# Variants of a minibinder against Na(+)-translocating NADH-quinone reductase subunit F

The target is a bacterial protein sequence assigned to subunit F of the Na(+)-translocating NADH-quinone reductase, and it may represent a single domain. Its binding site consists of an exposed strand edge and the neighbouring loops.

Target sequence: MQILTAQELHNLAMNIVGEKLTKMGYEFQAINSQLKRHPQFVLFKKGEPTIFVLVKATNNLQNPNEYDTIWMETFLNHAKKQNAKVWYAGVGIANAESVENPVFKDQPYYVAFDDFLKLL

Starting minibinder, 63 residues: MIRKYNVLLVAPESQLPKDEFLPKKFHLEHAKRYDKISESAKKRGYYEKIEENKFYFVLEVED

Backbone model:
């Protein structure tokens, strides 16, 4: 059984969020899948402002949208200077048998992804 | 009134959790993030296939 790396969990979260964004009718002007590169998505839809989407994988299925407030304030200031909206997508990912187990590539896992937090 | 709450499960159908149509603690705690749910509310669960290897566990709550 192969344990998913932090980058692989991030990629999984990116795919989940990206699928929802496509269903909402957004096009992607930019995609940043590398850990610690932000924003993860830059969205385009005619007649709407630019949207920066932040994505984070977490094993916190109860509160996946918890984020670092100090870092976020800095990011929001940068987004304001560019007249962009900011959406946050915390994606809970955990082993279906127990949240204390690693997530394995070929084993069941739950995904807790709510709606976006619209921060700006 | 019947409210529905979904949790995505990624698994092949053969590996679905067996014989449980009542929600587990996790499913209830997930739903409580959105709404107040009374202990006396009628609760049931089922799986809804989305695509290959992807299901919702659907929690229904009736007050």
């Amino acid at each position: 059984m192969q344990i998913l790396t932090a980058q692989e969990l991030h990629n999984l979260a990116m795919n989940i969020v990206g699928e929802k964004l496509t269903k909402m009718g957004y096009e992607f002007q930019a995609i940043n899948s590398q850990l610690k590169r932000h924003p993860q998505f830059v969205l385009f839809k005619k007649g709407e402002p630019t949207i920066f989407v932040l994505v984070k994988a977490t094993n916190n299925l109860q509160n996946p949208n918890e984020y670092d407030t100090i870092w976020m304030e800095t990011f929001l200031n940068h987004a304001k200077k560019q007249n962009a909206k900011v959406w946050y997508a915390g994606v809970g990912i955990a082993n279906a048998e127990s949240v204390e187990n690693p997530v394995f590539k070929d084993q069941p896992y739950y995904v807790a992804f709510d709606d976006f937090l619209k921060l700006l | 009134m019947i409210r529905k709450y979904n949790v995505l499960l990624v698994a092949p159908e053969s590996q679905l959790p067996k014989d449980e149509f009542l929600p587990k603690k996790f499913h209830l705690e997930h739903a409580k993030r959105y709404d107040k749910i009374s202990e006396s509310a009628k609760k049931r669960g089922y799986y809804e296939k989305i695509e290959e290897n992807k299901f919702y566990f659907v929690l229904e709550v009736e007050d």

All structures and binding outcomes described here are computed predictions, and none comes from an experiment.

In the starting design, the binder's first strand pairs with the target strand running from Y109 to A112. The binder's first helix lies against target loop residues L61, Q62, P64 and D114. Each mutant is built from, and compared with, the best design so far, called the parent sequence.

## L8V, R33D and Y34W

The first mutant changes L to V at position 8, R to D at position 33 and Y to W at position 34. Binder L8 meets target V111 through a backbone hydrogen bond and packing. Binder R33 hydrogen-bonds to the backbone of target Q62, rests against Q62 and P64, and forms a salt bridge with D114, which also accepts a hydrogen bond from binder Y34.

This variant is predicted to be a weaker binder than the parent sequence. It has no reliable placement on the target, but repulsion between the new aspartate and target D114 is a plausible contributor.

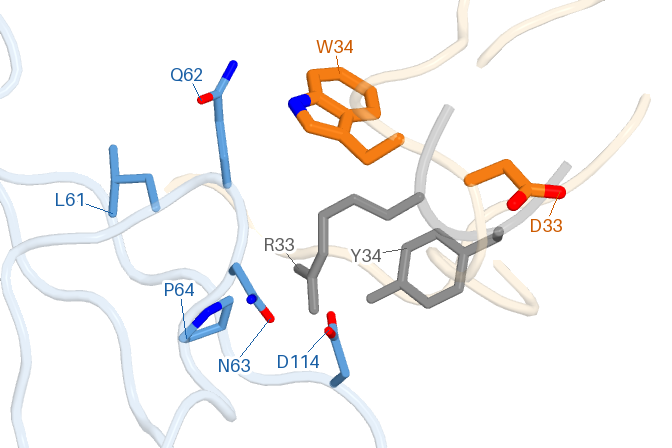
R to D at position 33 and Y to W at position 34 are laid onto the parent pose, with old side chains gray, new ones orange, and target L61, Q62, N63, P64 and D114 blue. In every panel, a dashed line is a polar contact in that particular model; only those that persist from model to model count as bonds in the text.

## L9F, E29T and K54R

The mutations are L to F at position 9, E to T at position 29 and K to R at position 54. Binder L9 lies against target Y110, binder E29 grazes target Q62, and binder K54 has no consistent target partner.

Together they impair predicted binding, and the bound arrangement becomes uncertain. Phenylalanine may crowd target Y110, although its effect is not isolated.

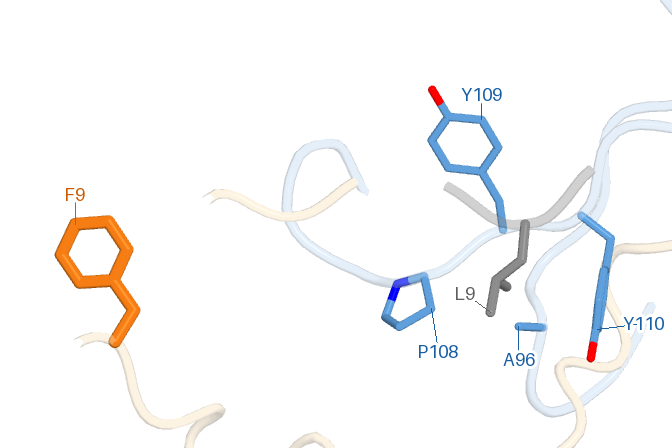
L to F at position 9 is overlaid on the parent pose near target A96, P108, Y109 and Y110.

## L9I and Y34F

This mutant pairs L to I at position 9, beside target Y110, with Y to F at position 34, where tyrosine hydrogen-bonds to target D114.

According to the prediction, it binds worse than the parent sequence. No dependable complex emerges. Phenylalanine lacks the hydrogen-bonding hydroxyl, and isoleucine branches closer to the backbone than leucine, so either could be responsible.

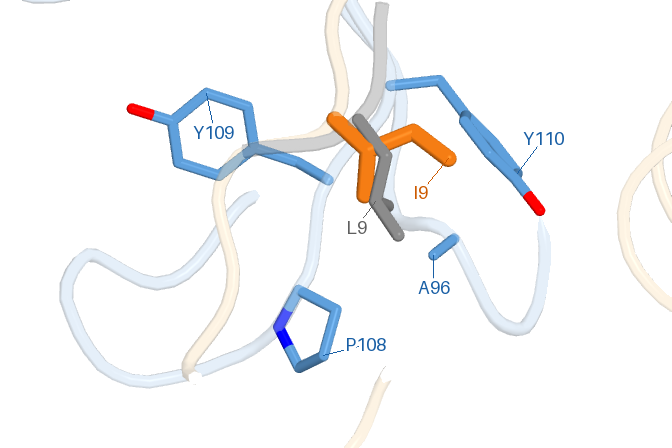
L to I at position 9 is shown with target A96, P108, Y109 and Y110.

## L8R, H27W and Y34Q

Here the changes are L to R at position 8, H to W at position 27 and Y to Q at position 34. The original residues respectively pair with target V111, brush Y110 and hydrogen-bond to D114.

These strand and helix mutations weaken computed binding and leave the new contacts unresolved. Placing a charge beside nonpolar V111, or losing tyrosine's reach to D114, could account for this.

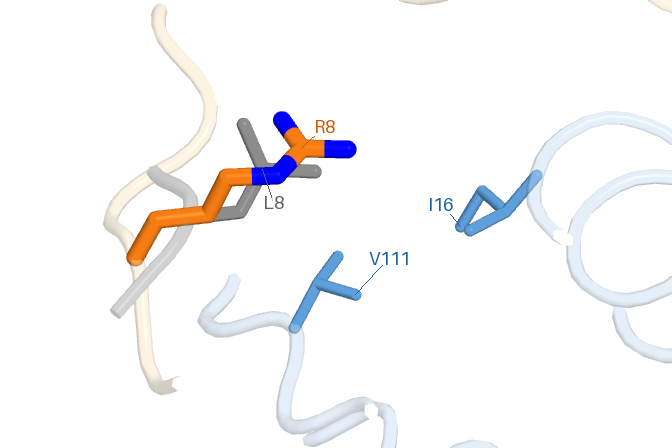
L to R at position 8 is shown with target I16 and V111.

## H27S and K54H

The next mutations are H to S at position 27 and K to H at position 54. Binder H27 only skims target Y110, while K54, in the binder's third strand, makes no lasting contact.

The predicted result is a regression from the parent sequence, without a well-defined binding mode. The sparse original contacts do not explain it.

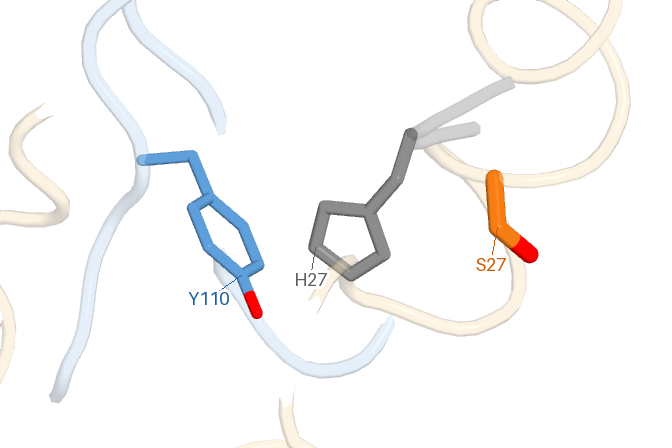
H to S at position 27 is overlaid on the parent pose beside target Y110.

## V7N and V10A

Both mutations fall in the binder's first strand: V to N at position 7 and V to A at position 10. The first valine rests on target Y110, and the second packs against target Y109 while their backbones hydrogen-bond.

The mutant is expected to be a weaker binder than the parent sequence, and it cannot be placed reliably. Both replacements offer less nonpolar surface and favor strands less than valine does, which may loosen the pairing.

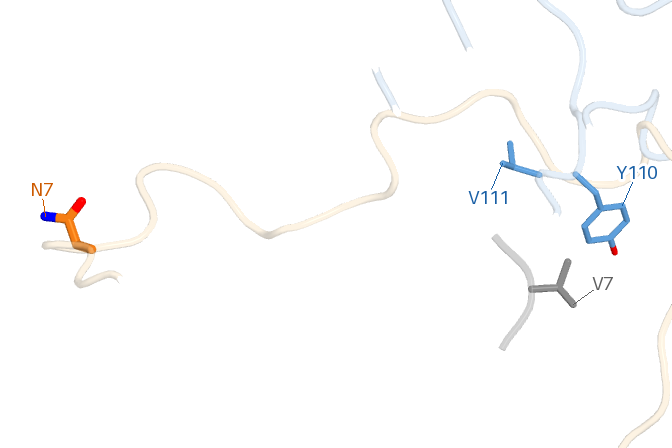
V to N at position 7 is overlaid on the parent pose near target Y110 and V111.

## V7L

A single mutation, V to L at position 7, lengthens a side chain that touches target Y110.

Introduced into this binder, it impairs modelled binding. With no trustworthy complex to inspect, one can only suggest that leucine fits poorly in these particular surroundings.

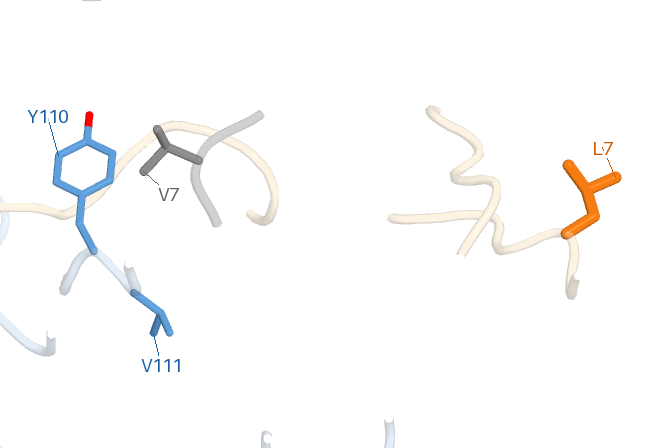
V to L at position 7 is overlaid on the parent pose near target Y110 and V111.

## V10I and R33K

This mutant combines V to I at position 10 with R to K at position 33. The valine pairs with target Y109, and the arginine spans target Q62, P64 and D114.

The prediction has it binding worse than the parent sequence, in no settled orientation. Lysine keeps the charge but may fail to reproduce the contacts of arginine's broad guanidinium group, though the two mutations are not separated.

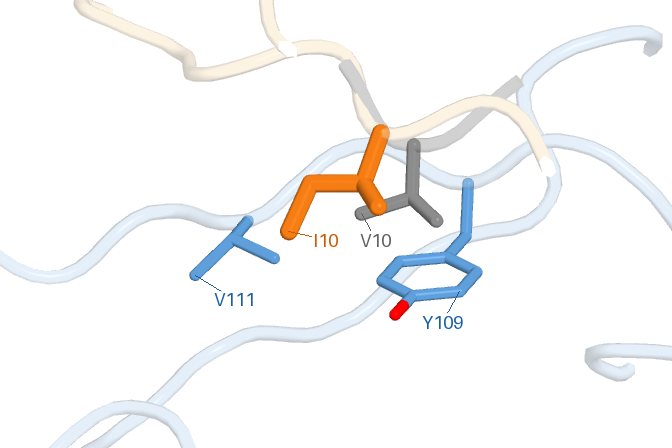
V to I at position 10 is shown with target Y109 and V111.

## L8V and R33V

The changes are L to V at position 8, opposite target V111, and R to V at position 33, where arginine links target Q62 and D114.

This double valine substitution weakens predicted binding, and its geometry is uncertain. Valine cannot supply arginine's salt bridge or side-chain hydrogen bonds, a likely cost. The starting design remains the parent sequence.

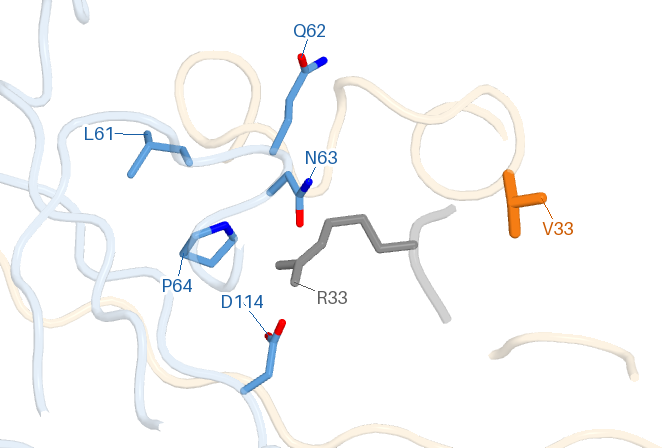
R to V at position 33 is overlaid on the parent pose near target L61, Q62, N63, P64 and D114.

## F21K, F26A and H30R

Three helix residues change: F to K at position 21, F to A at position 26 and H to R at position 30. Binder F21 has no regular target contact, binder F26 sits against target L61 and Y110, and binder H30 only grazes target L61, A112 and D114.

The computed outcome is a large improvement on the parent sequence, and all three mutations are carried forward.

Binder R30 forms a salt bridge with target D114 and lies against Q62 and A112. Binder A26 just reaches target Q62, and K21 stays clear of the interface. Elsewhere, binder V7 gains packing with target A112, and binder P23 with target Y110, while binder R33 loses its packing against target Q62 and gains a hydrogen bond to N63. The added charge pair and a smaller residue at position 26 may seat the helix better, but no single mutation can be credited.

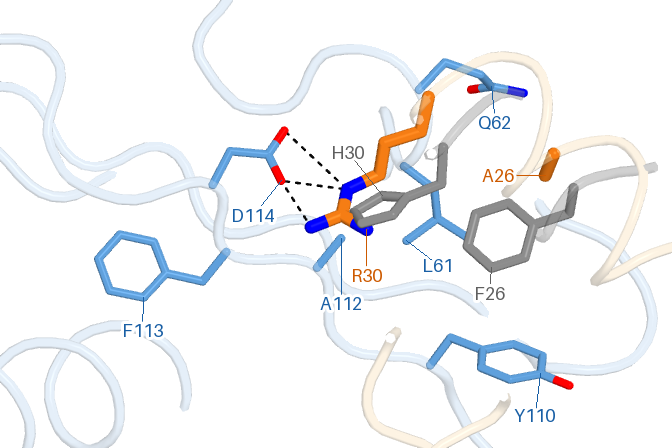
H to R at position 30 and F to A at position 26 are shown with target L61, Q62, Y110, A112, F113 and D114.

## F57L

The mutation F to L at position 57 alters a third-strand residue in marginal contact with target Y110.

This variant is modelled as a weaker binder than the parent sequence. Yet leucine packs against Y110, and binder R30 gains a hydrogen bond to the backbone of target L61. These contacts do not explain the loss; perhaps the aromatic ring supports the binder's own fold.

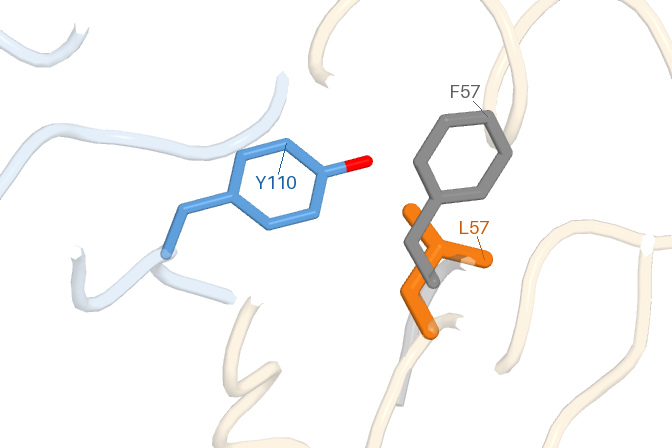
F to L at position 57 is shown beside target Y110.

## V10I, Q15E and R33K

This mutant carries V to I at position 10, Q to E at position 15 and R to K at position 33. In the parent sequence, these residues respectively pair with target Y109, rest on P108, and both touch and hydrogen-bond to N63.

In combination, the mutations impair predicted binding. Binder I10 preserves the strand contacts, whereas E15 only skims target D106, Q107 and P108. Binder K33 keeps the hydrogen bond to N63 and forms a salt bridge with D114, but no longer packs against N63. Binder L22 gains contact with target L61 and V99, and binder A26 with L61. The lost packing, or an acid near target D106, may outweigh these gains.

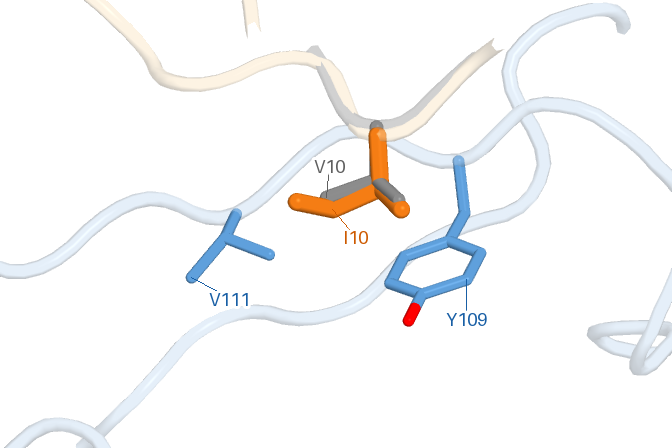
V to I at position 10 is shown with target Y109 and V111.

## G45F

The mutation G to F at position 45 lies in the binder's second strand, where glycine has no stable target contact.

According to the prediction, the mutant binds better than the parent sequence, which it replaces. F45 also makes no sustained contact, although binder A26 settles against target Q62 and binder V7 loses its packing with target A112. The benefit is probably indirect, since replacing a flexible glycine can stabilize a strand.

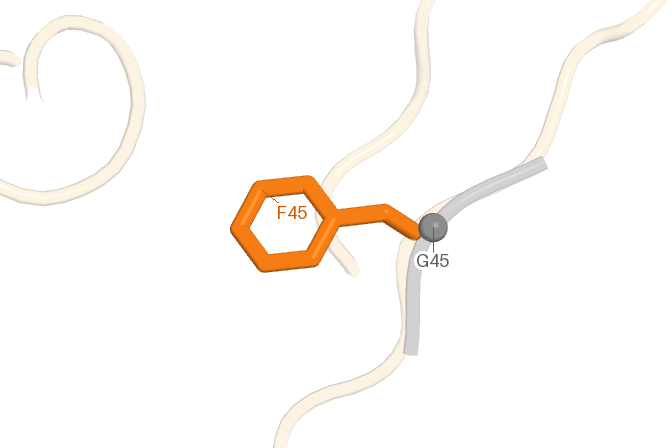
G to F at position 45 is shown with no target residue near enough to draw.

## L8R, E20N and R30A

The mutations are L to R at position 8, E to N at position 20 and R to A at position 30. Binder L8 pairs with target V111, binder E20 brushes target Y110, and binder R30 touches target Q62 and A112 while forming a salt bridge with D114.

Spread over strand, loop and helix, these changes greatly weaken predicted binding, leaving no credible complex. Removing the salt bridge and again placing arginine beside V111 are both plausible causes.

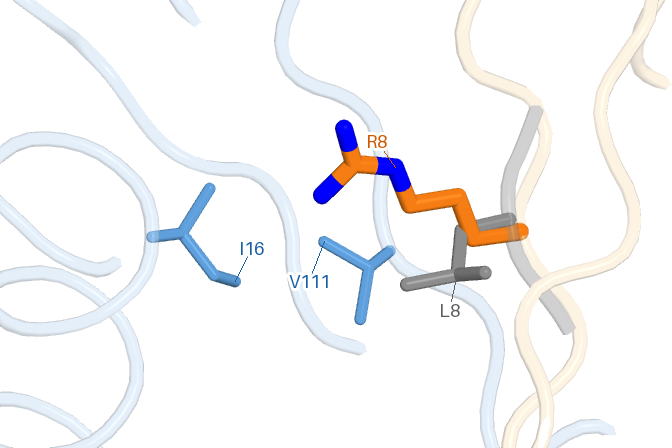
L to R at position 8 is shown with target I16 and V111.

## V7L and V10I

This mutant joins V to L at position 7 with V to I at position 10. The valines lie against target Y110 and Y109, respectively.

The predicted result is a large improvement on the parent sequence, and both mutations are retained. Binder L7 reaches target A112 as well as Y110, while I10 maintains the backbone hydrogen bond and packing with Y109. Binder P17 gains contact with target A96, and binder L22 with target L61 and S98, although binder F57 loses packing against Y110.

Slightly larger nonpolar side chains may fill the interface more fully. Context evidently matters: leucine at position 7 fares worse alone in the starting design, and isoleucine at position 10 appears in two poorer mutants, both containing K33. The gain may depend on combining the two, or on the mutations already retained.

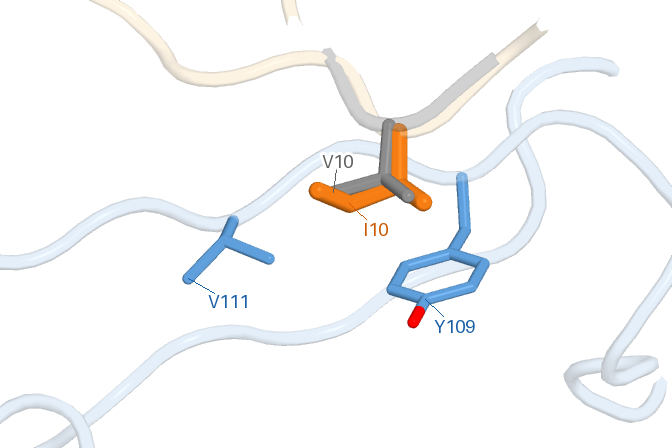
V to I at position 10 is shown with target Y109 and V111.

## E29R

The mutation E to R at position 29 reverses the charge of a helix residue resting against target Q62.

This variant is predicted to be a far weaker binder than the parent sequence, and its position on the target is unresolved. Arginine may disturb the fit at Q62, or repel the binder's own K25 and R33, each about one helical turn away.

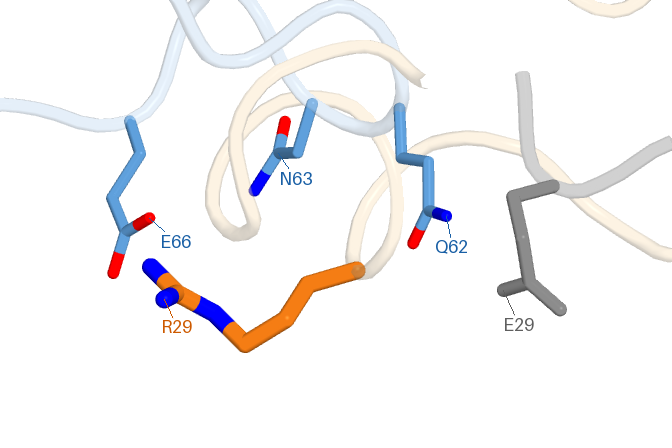
E to R at position 29 is overlaid on the parent pose near target Q62, N63 and E66.

## The resulting design and the preferences of the site

The best design carries L7, I10, K21, A26, R30 and F45, and its predicted binding is far better than that of the starting design.

Final sequence: MIRKYNLLLIAPESQLPKDEKLPKKAHLERAKRYDKISESAKKRFYYEKIEENKFYFVLEVED

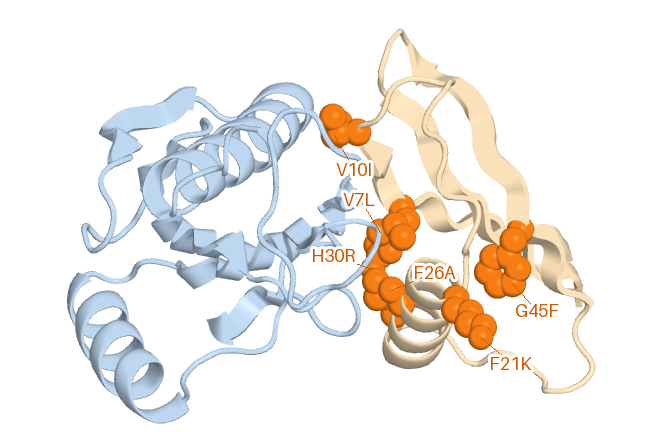
The whole final complex is shown with the target pale blue, the binder pale orange, and side chains that differ from the start as orange spheres.

The predictions favor a nonpolar binder strand paired with the target's strand edge. Binder L8 and I10 make backbone hydrogen bonds to target V111 and Y109, while binder L7, L9 and A11 together cover target P108, Y110 and A112. Medium-sized aliphatic side chains suit positions 7 to 10, with the best size depending on the rest of the binder. Binder P17 adds packing on target A96, and binder Y47 hydrogen-bonds to target Y110.

Along the helix, the predictions favor nonpolar L22 and P23 against target Y110, a small residue at position 26 against target L61 and Q62, and glutamate at position 29 beside Q62. The polar end of the site is best matched by long hydrogen-bond donors: binder R30 and Y34 for target D114, and binder R33 for target N63 and the Q62 backbone. At binder positions 45 and 57, phenylalanine is preferred to the alternatives tried, despite little direct contact.

The predictions disfavor arginine at position 29. Less certainly, because these mutations occur only in combinations, they also disfavor polar or smaller residues in the pairing strand and any replacement of L9, R30, R33 or Y34.